The target is DNA polymerase III subunit beta from the TACK group, possibly a single domain of it.

Target sequence: MFSEKLRKLSIPEEIIEALTQFTENLKKNFSDAEVYLFGSYARGTWLKDSDVDLIVVSKSFGGLSIGERARKVRPLAPKNIAFELLIYTPEEFQKLKGRSIVLSDASEYWIRLL

Starting antibody Fv, with heavy (H:) and light (L:) chains each numbered sequentially: VH: EVQLVESGGGLIQPGGSLRLSCVVSGFDFNYNAFSWIRQAPGKGLEWVSVIQITGLTEYADSVKGRFTISRDSSQNTLYLQMNSLRAEDTAVYYCARGWNNFDAWGQGTLVTVSS VL: DIQMTQSPSPLSASVGDRVTITCQASQDISDYLNWYQQKPGKAPKLLIHDAKYLEAGVPSRFSGSGSGTDFTFTISSLQPEDIATYYCQQSGSDHWTFGGGTKVEIK

The predicted pose of the binder on its target:
Amino acid sequence: MFSEKLRKLSIPEEIIEALTQFTENLKKNFSDAEVYLFGSYARGTWLKDSDVDLIVVSKSFGGLSIGERARKVRPLAPKNIAFELLIYTPEEFQKLKGRSIVLSDASEYWIRLL
Amino acid sequence: EVQLVESGGGLIQPGGSLRLSCVVSGFDFNYNAFSWIRQAPGKGLEWVSVIQITGLTEYADSVKGRFTISRDSSQNTLYLQMNSLRAEDTAVYYCARGWNNFDAWGQGTLVTVSS
Amino acid sequence: DIQMTQSPSPLSASVGDRVTITCQASQDISDYLNWYQQKPGKAPKLLIHDAKYLEAGVPSRFSGSGSGTDFTFTISSLQPEDIATYYCQQSGSDHWTFGGGTKVEIK
């Protein structure tokens, strides 16, 4: 369903296909996973070389460092598209929404993908 | 033009404290992670610390408990507070954009810890 | 921490030579390896990310390959401006360890 919304934002089909595959892979590996698109792609201000900014949320990341979380998630992402991954537990995500200027601002426009 | 400019290096005695600054321009400070990477004279590169866009941090074991990375989005500035300095902390300290790979670097600032 | 071992160091070659630098990780890091060039007195510059992907503006004579623990960086035809120290760096772990560096010199 998010693909129709992303097409309305004129997001390239290559990016939409990558996001579809990524979210399918995440669901298979993390059944409680939530994924949010933010940054320039979600605002419609992207440029050809813009990163695809994503938040990934799951209980499975509890007790893990930034690097350990990335090791679990990066293999599910495409190699040829620059995904920038912010990876949190649900508890961290709720706290950061209230504390982080970036996440608070993003919450006004982000697009939930999973 | 992407720029990162470090400052605050100098000569300090063992056990002393020093704060490094890195002023960023030419790109959106808020939507980027930043790292400190250091290089002892004549030696290789060593990652020191990272701070994510949300303020979450990681540290190399060699500096954990002594160094604190922070960011101030109102001034587009990254900081490294270094306490309990040791001779082995002597290095050029670079700030860099990123956390996985480091795709933009400052020119570095020299920290010398010597009695 | 993951240890990264580079060889050779140093390396002398002639203009036009094919130069090969290897990097070995102490653990499997998939293809999460980056290559940097550092000229004397300058900051490092990222050339290649994730084993084989060239950064924008990097000349095509530079290439990388490998996965797991063994990685190769190649300059297909050495130019005078390629005199530098080259570093590998793993991103398969949270400490982002660098290799010891390979200084490339002209004979």
């Amino acid at each position: 369903m998010f693909s129709e919304k992303l097409r309305k934002l004129s997001i390239p089909e290559e990016i939409i296909e990558a996001l579809t595959q990524f979210t399918e892979n995440l669901k298979k590996n993390f059944s409680d996973a939530e994924v949010y698109l933010f940054g320039s792609y979600a605002r419609g201000t992207w440029l050809k070389d813009s990163d695809v900014d994503l938040i990934v949320v799951s209980k499975s990341f509890g007790g893990l460092s930034i690097g350990e979380r990335a090791r679990k998630v990066r293999p599910l992402a495409p190699k040829n598209i620059a995904f920038e991954l912010l990876i949190y537990t649900p508890e961290e995500f709720q706290k950061l929404k209230g504390r982080s200027i970036v996440l608070s601002d993003a919450s006004e426009y982000w697009i939930r993908l999973l | 033009e992407v720029q990162l400019v470090e400052s605050g290096g100098g000569l300090i005695q063992p056990g002393g404290s020093l704060r490094l600054s890195c002023v960023v321009s030419g790109f959106d400070f808020n939507y980027n992670a930043f790292s400190w990477i250091r290089q002892a004279p004549g030696k290789g590169l060593e990652w020191v610390s990272v701070i994510q866009i949300t303020g979450l941090t990681e540290y190399a074991d060699s500096v954990k408990g002594r160094f604190t990375i922070s960011r101030d989005s109102s001034q587009n500035t990254l900081y490294l507070q270094m306490n309990s300095l040791r001779a082995e902390d002597t290095a050029v300290y670079y700030c860099a954009r990123g956390w996985n790979n480091f795709d933009a670097w400052g020119q570095g600032t020299l920290v010398t810890v010597s009695s | 921490d993951i240890q990264m071992t580079q060889s050779p160091s140093p390396l002398s070659a002639s203009v036009g030579d094919r130069v090969t630098i290897t990097c070995q990780a102490s653990q499997d890091i998939s293809d999460y390896l980056n290559w940097y060039q550092q000229k004397p007195g300058k900051a490092p510059k990222l050339l290649i990310h994730d084993a084989k992907y060239l950064e924008a503006g990097v000349p095509s004579r530079f290439s990388g390959s490998g996965s797991g623990t063994d990685f190769t960086f190649t300059i297909s035809s050495l130019q005078p401006e390629d005199i530098a120290t080259y570093y590998c760096q793993q991103s398969g772990s949270d400490h982002w360890t660098f290799g010891g560096g390979t200084k490339v010199e002209i004979k």

All structures here were modelled, so every effect on binding is a prediction rather than a measurement.

## Mutant 1: H:W99F

H:Trp99, in CDR-H3, rested against the target's Ile66 and Ala70 and hydrogen-bonded to its Glu84 (target residues carry no prefix). With phenylalanine there, predicted binding was weaker. Only the Ile66 contact survived, probably because the smaller ring has less reach and lacks the indole NH that can donate a hydrogen bond.

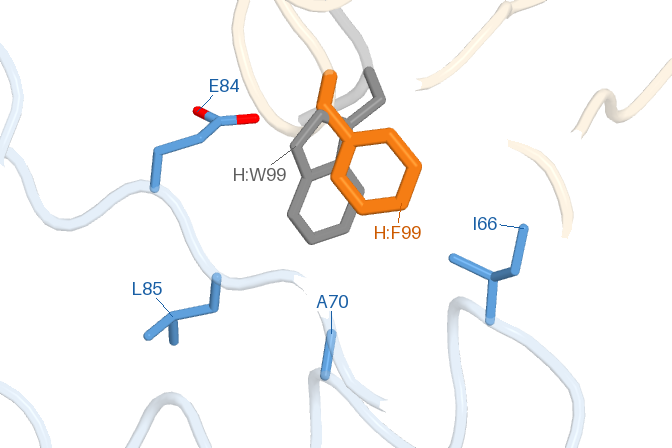
H:W99F near Ile66, Ala70 and Glu84, with the old side chain gray, the new one orange and target residues blue. In every panel, a dashed line is a polar contact in that particular model; the text counts only contacts that most of the models share.

## Mutant 2: L:D31Y

In CDR-L1, L:Asp31 formed a salt bridge with Lys79 on a target loop. The tyrosine mutant came out far behind in the prediction. Tyrosine still hydrogen-bonded to the lysine and lay against it, but these neutral contacts apparently could not replace a pair of opposite charges.

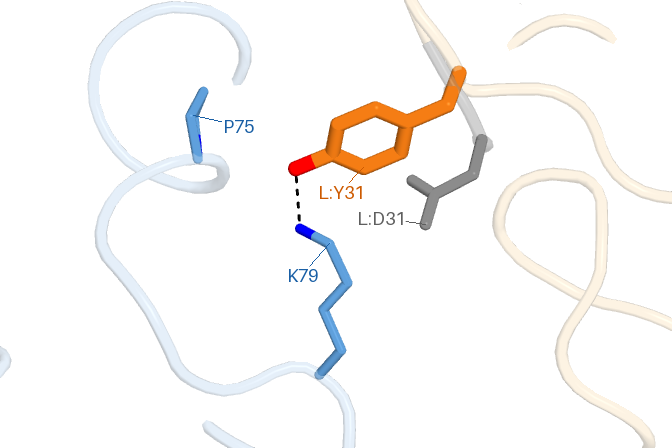
L:D31Y with Pro75 and Lys79.

## Mutant 3: H:Q52W

H:Gln52 of CDR-H2 leaned on Ile66. Tryptophan in its place made a much poorer predicted binder. The mutant could not be placed reliably on the target, so crowding by the bulky ring is only a guess at the cause.

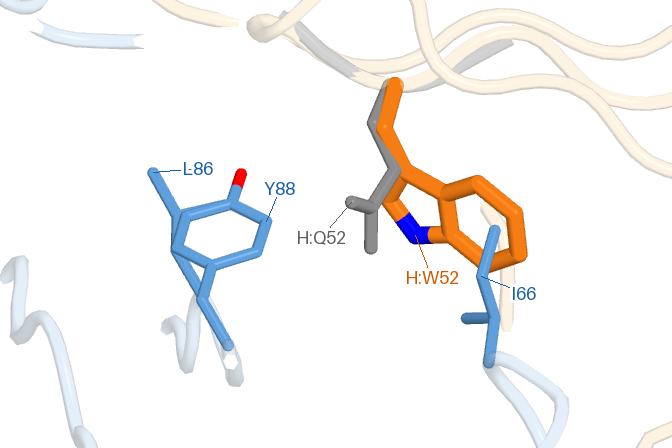
H:Q52W, laid onto the earlier design's pose, near Ile66, Leu86 and Tyr88.

## Mutant 4: H:T54S

Also in CDR-H2, H:Thr54 hydrogen-bonded to Tyr88 and nestled against that ring, Leu96 and Leu103. The serine mutant was predicted to bind worse. It lost the Leu103 contact and, despite keeping a hydroxyl, the hydrogen bond. Threonine's methyl group may both fill space and help orient the hydroxyl.

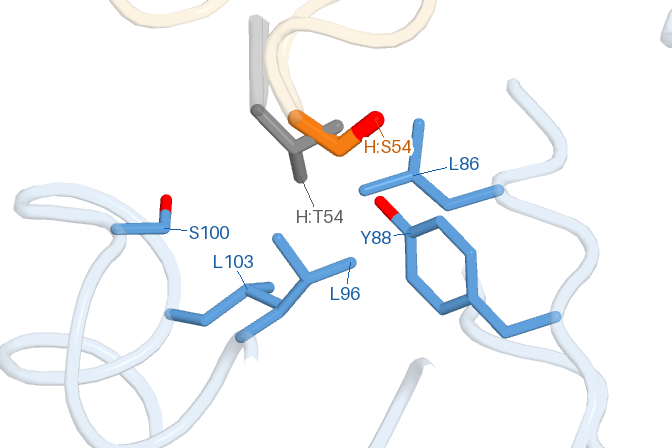
H:T54S among Tyr88, Leu96 and Leu103.

## Mutant 5: L:D50W

L:Asp50, in CDR-L2, made a salt bridge with Arg74 on a target helix. Predicted binding was far weaker with tryptophan. No trustworthy pose emerged, but removing the arginine's negative partner was a plausible cause, perhaps compounded by bulk.

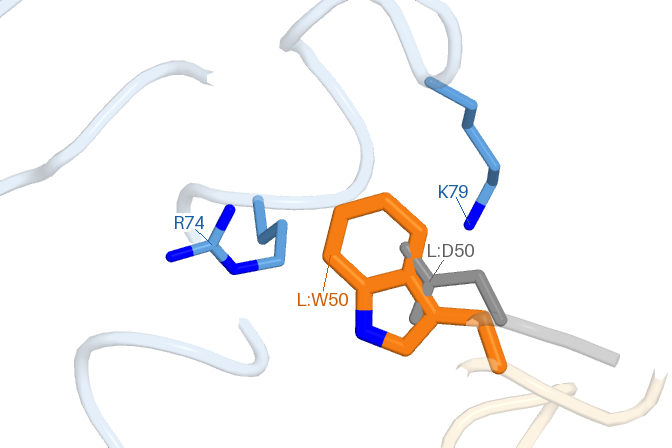
L:D50W with Arg74 and Lys79.

## Mutant 6: H:N101R

H:Asn101 of CDR-H3 had no lasting contact with the target. The arginine mutant came out ahead in the prediction and became the working design. Arginine found no steady partner either, and L:Asp94 lost its contact with Gly67, so the contacts did not explain the gain.

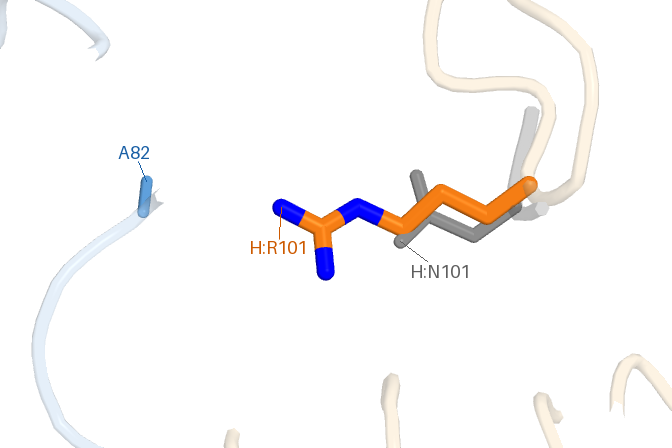
H:N101R with the target's Ala82.

## Mutant 7: H:Y31L

In CDR-H1, H:Tyr31 lay against Phe38 and Val102 and hydrogen-bonded to Tyr109. Leucine left predicted binding about the same, and the mutation was not kept. Only the Phe38 contact remained, and H:Glu58 lost its contact with Ser65 and its bond to the Ile66 backbone. Why these losses cost so little was unclear.

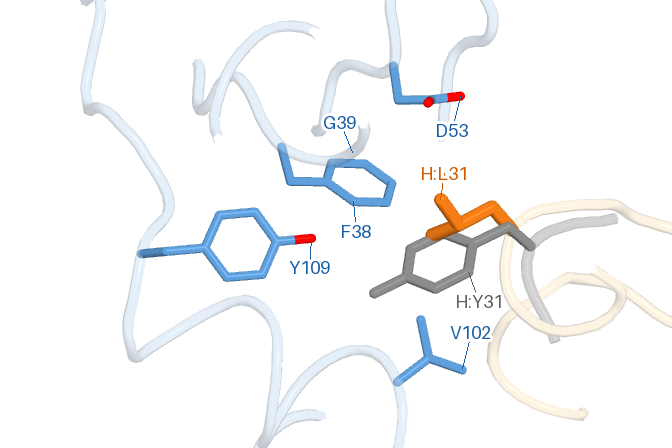
H:Y31L near Phe38, Val102 and Tyr109.

## Mutant 8: L:G92A

L:Gly92, in CDR-L3, hydrogen-bonded to Arg71 through its backbone. The alanine mutant was a poorer predicted binder. That bond disappeared, and alanine only grazed Gly67, Arg71 and Arg74. Glycine may allow a backbone shape or a close approach that even a methyl group hinders.

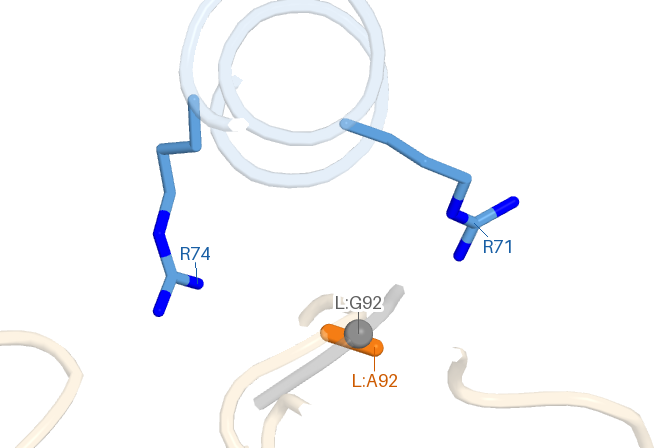
L:G92A beside Arg71 and Arg74.

## Mutant 9: H:N100V

H:Asn100 of CDR-H3 just brushed Arg74. With valine, the prediction was essentially level, and the working design stayed unchanged. Valine settled against Arg74 and the light chain gained contacts with Pro75 and Lys79, but H:Glu58 let go of Ser65 and Ile66. Gains and losses may have cancelled.

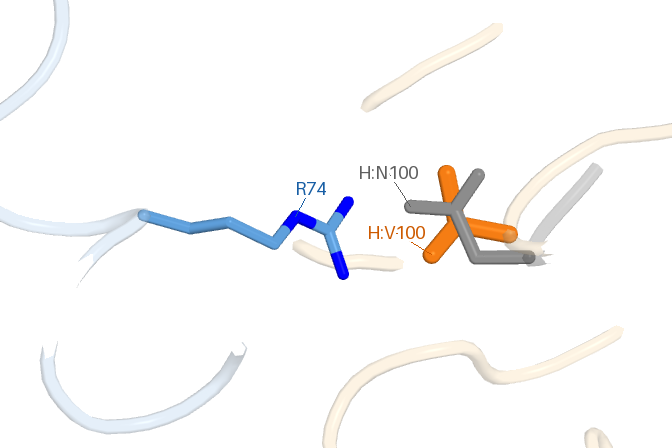
H:N100V next to Arg74.

## Mutant 10: L:Y53N

In the working design, L:Tyr53 of CDR-L2 made only glancing contact with Lys79. The asparagine mutant was predicted to bind better and was carried forward. Asparagine made no consistent contact, while H:Tyr31 lost its hold on Phe38 and Tyr109, and L:Asp94 its bond to Ser65. The ring seemed dispensable, but the contacts offered no reason for the improvement.

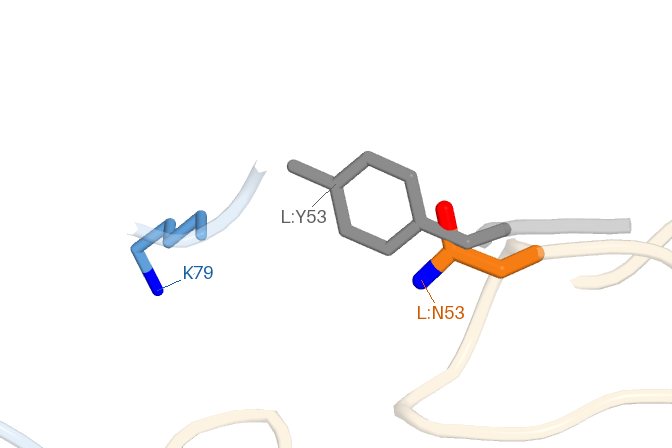
L:Y53N with Lys79.

## Mutant 11: H:L56I

H:Leu56, in CDR-H2, touched Ile66 and Tyr88. Isoleucine gave a better predicted binder, which became the working design. It kept Tyr88 and traded Ile66 for Leu96, while H:Tyr31 regained Phe38 and L:Asp94 its bond to Ser65. Branching closer to the backbone may suit the hydrophobic surface formed by Tyr88 and Leu96.

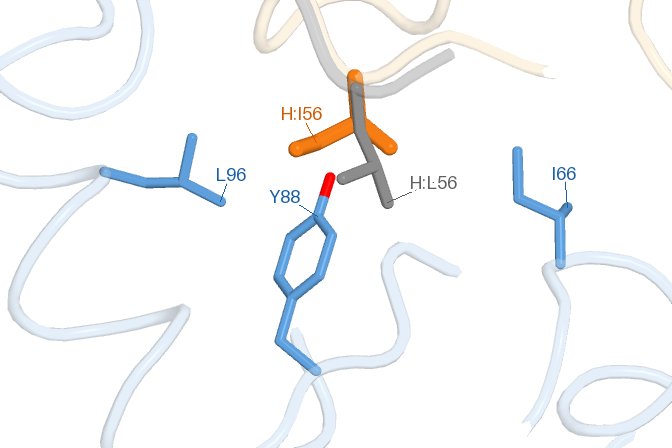
H:L56I among Ile66, Tyr88 and Leu96.

## Mutant 12: H:T54I

H:Thr54 still hydrogen-bonded to Tyr88 and touched Leu96 and Leu103. The isoleucine mutant came out well behind in the prediction. It met Tyr88, Glu92 and Leu96 but, like serine, lacked the hydrogen bond and the Leu103 contact. Nearby, H:Gln52 lost its own bond to Tyr88, H:Ile53 left Phe38, and H:Ile56 shifted from Leu96 to Ile66. This site seemed to need threonine's combination of hydroxyl and compact branching.

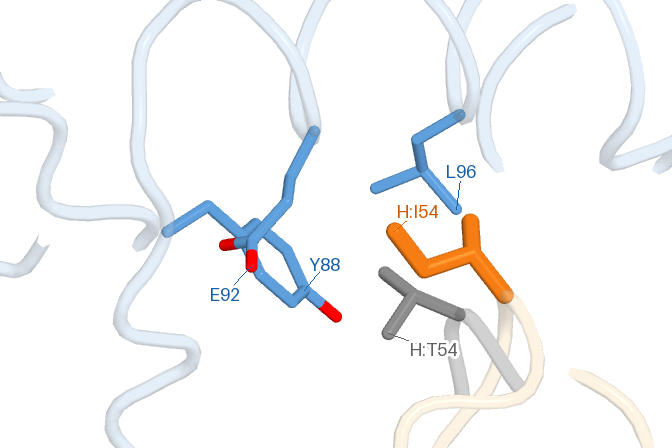
H:T54I, with the old binder laid onto the new pose, near Tyr88, Glu92 and Leu96.

## Mutant 13: H:Y31L

This mutation was repeated on the updated working design, where H:Tyr31 touched Phe38 and Val102 and bonded to Tyr109. This time predicted binding was weaker. Leucine scarcely reached Phe38 or Val102 and could not form the hydrogen bond. It had held Phe38 in the earlier background, which may explain why the same change was tolerated there.

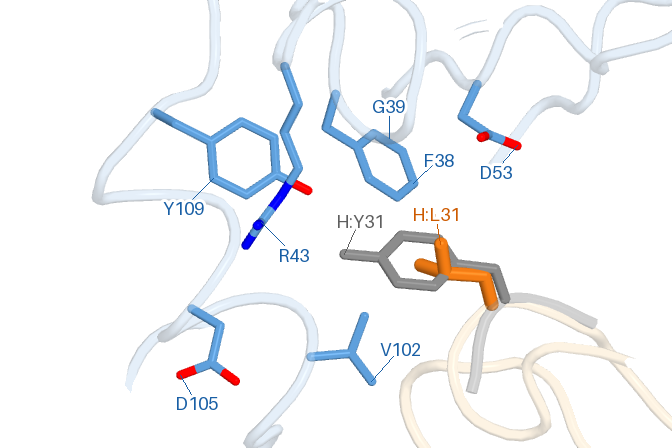
H:Y31L with Phe38, Val102, Tyr109 and neighbouring target residues.

## Mutant 14: L:Y32I

L:Tyr32 of CDR-L1 lay against Arg74. Isoleucine there was predicted to bind far worse. It touched Arg71 and Pro75 instead, L:Ser91 lost its backbone bond to Arg74, and H:Arg101 ended up near that like charge. An aromatic face suits arginine's flat, positive end, so removing it probably unsettled the surrounding network.

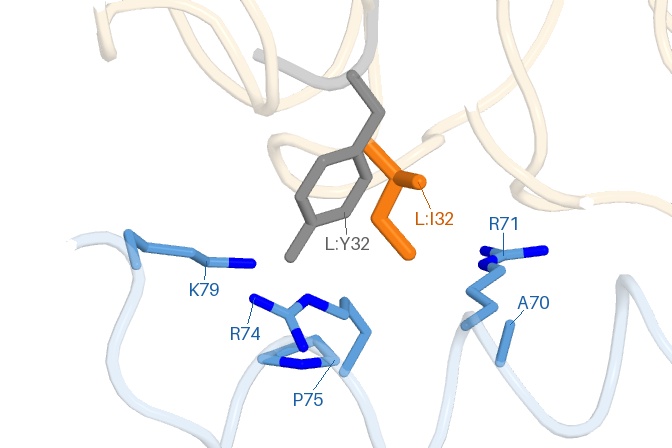
L:Y32I near Arg71, Arg74 and Pro75.

## Mutant 15: L:D94Q

L:Asp94, in CDR-L3, hydrogen-bonded to Ser65 and the Glu68 backbone, but sat close to Glu68's negative charge. Glutamine made little difference to predicted binding and was not adopted. It bonded to Glu68 and rested against it, so relief of the repulsion may have balanced the lost Ser65 bond.

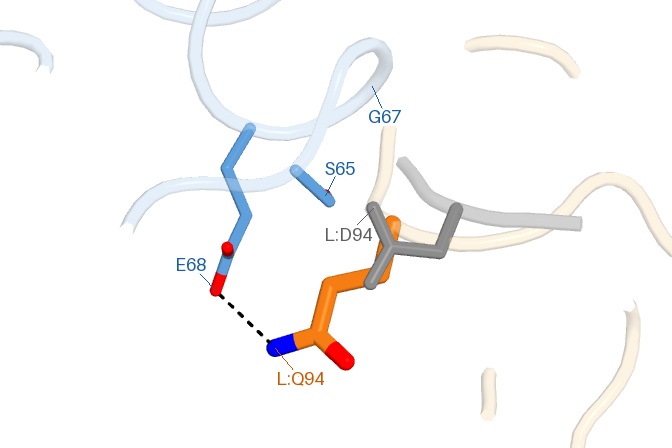
L:D94Q with Ser65, Gly67 and Glu68.

## Mutant 16: L:D50N

Here L:Asp50, the salt-bridge partner of Arg74, became asparagine, which is similar in shape but neutral. The mutant was a far poorer predicted binder. Asparagine still hydrogen-bonded to Arg74, although L:Ser91 lost a bond to that arginine. With size nearly unchanged, the missing charge was the likely cause.

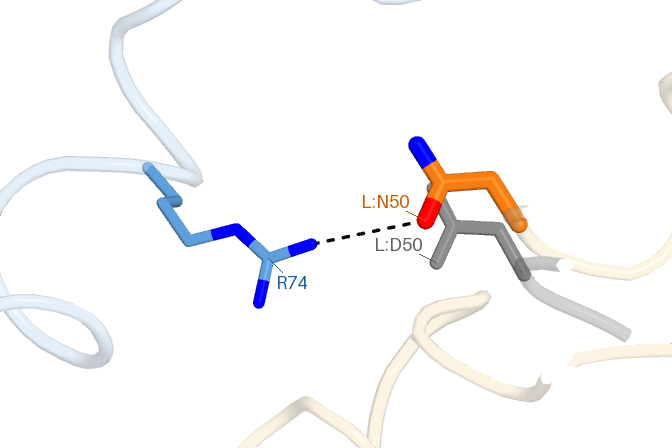
L:D50N beside Arg74.

## Mutant 17: L:D50Q

Glutamine, a longer neutral amide, next replaced the aspartate paired with Arg74. Predicted binding was again much weaker. Glutamine only skimmed Lys79, and hydrogen bonds from L:Ser91 to Arg74 and H:Trp99 to Glu84 were lost. Every replacement here had removed the negative charge, supporting the salt bridge as the essential feature.

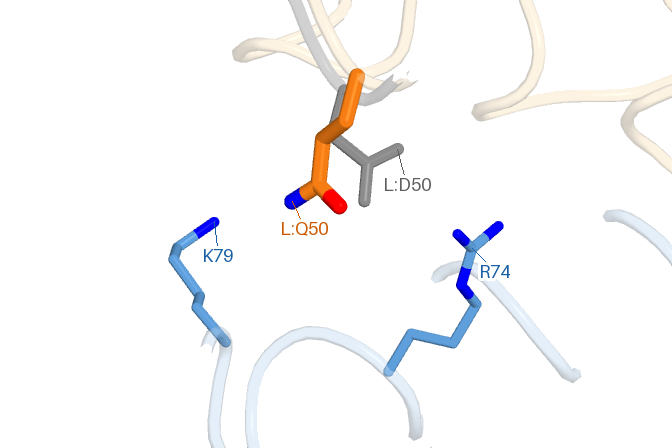
L:D50Q near Arg74 and Lys79.

## The final design

The best design was mutant 11, carrying H:L56I/H:N101R/L:Y53N. It was predicted to bind far better than the start, and its interface was modelled with confidence.

Final sequence: VH: EVQLVESGGGLIQPGGSLRLSCVVSGFDFNYNAFSWIRQAPGKGLEWVSVIQITGITEYADSVKGRFTISRDSSQNTLYLQMNSLRAEDTAVYYCARGWNRFDAWGQGTLVTVSS VL: DIQMTQSPSPLSASVGDRVTITCQASQDISDYLNWYQQKPGKAPKLLIHDAKNLEAGVPSRFSGSGSGTDFTFTISSLQPEDIATYYCQQSGSDHWTFGGGTKVEIK

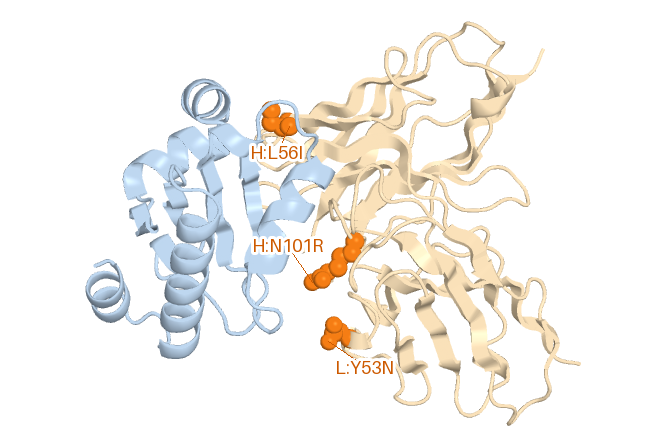
The final complex, with the target pale blue, the binder pale orange and side chains that differ from the start as orange spheres.

## What this target wants from a binder

On the light chain, the predictions favored complementing the target's basic residues. That meant negative charges at L:Asp50 for Arg74 and L:Asp31 for Lys79, an aromatic L:Tyr32 against Arg74, and L:Gly92 offering its backbone to Arg71. L:Ser91 also bonded to Arg74 but was never mutated.

On the heavy chain, they favored closely fitted hydrophobic groups, often with a hydrogen-bonding atom attached. H:Trp99 spanned Ile66, Ala70 and Glu84, while H:Tyr31 linked Phe38, Val102 and Tyr109. Around Tyr88 and Leu96, threonine was preferred at H:54 and isoleucine at H:56. The untested H:Ile53 covered Phe38, Leu86 and Val102. H:Arg101 and L:Asn53 were favored without steady target contacts, while H:100 and L:94 each tolerated a substitution.

The predictions argued against neutralizing either salt bridge, swapping the interface aromatics for smaller side chains, changing H:Thr54 to serine or isoleucine, placing tryptophan at H:52, or adding even a methyl group at L:92.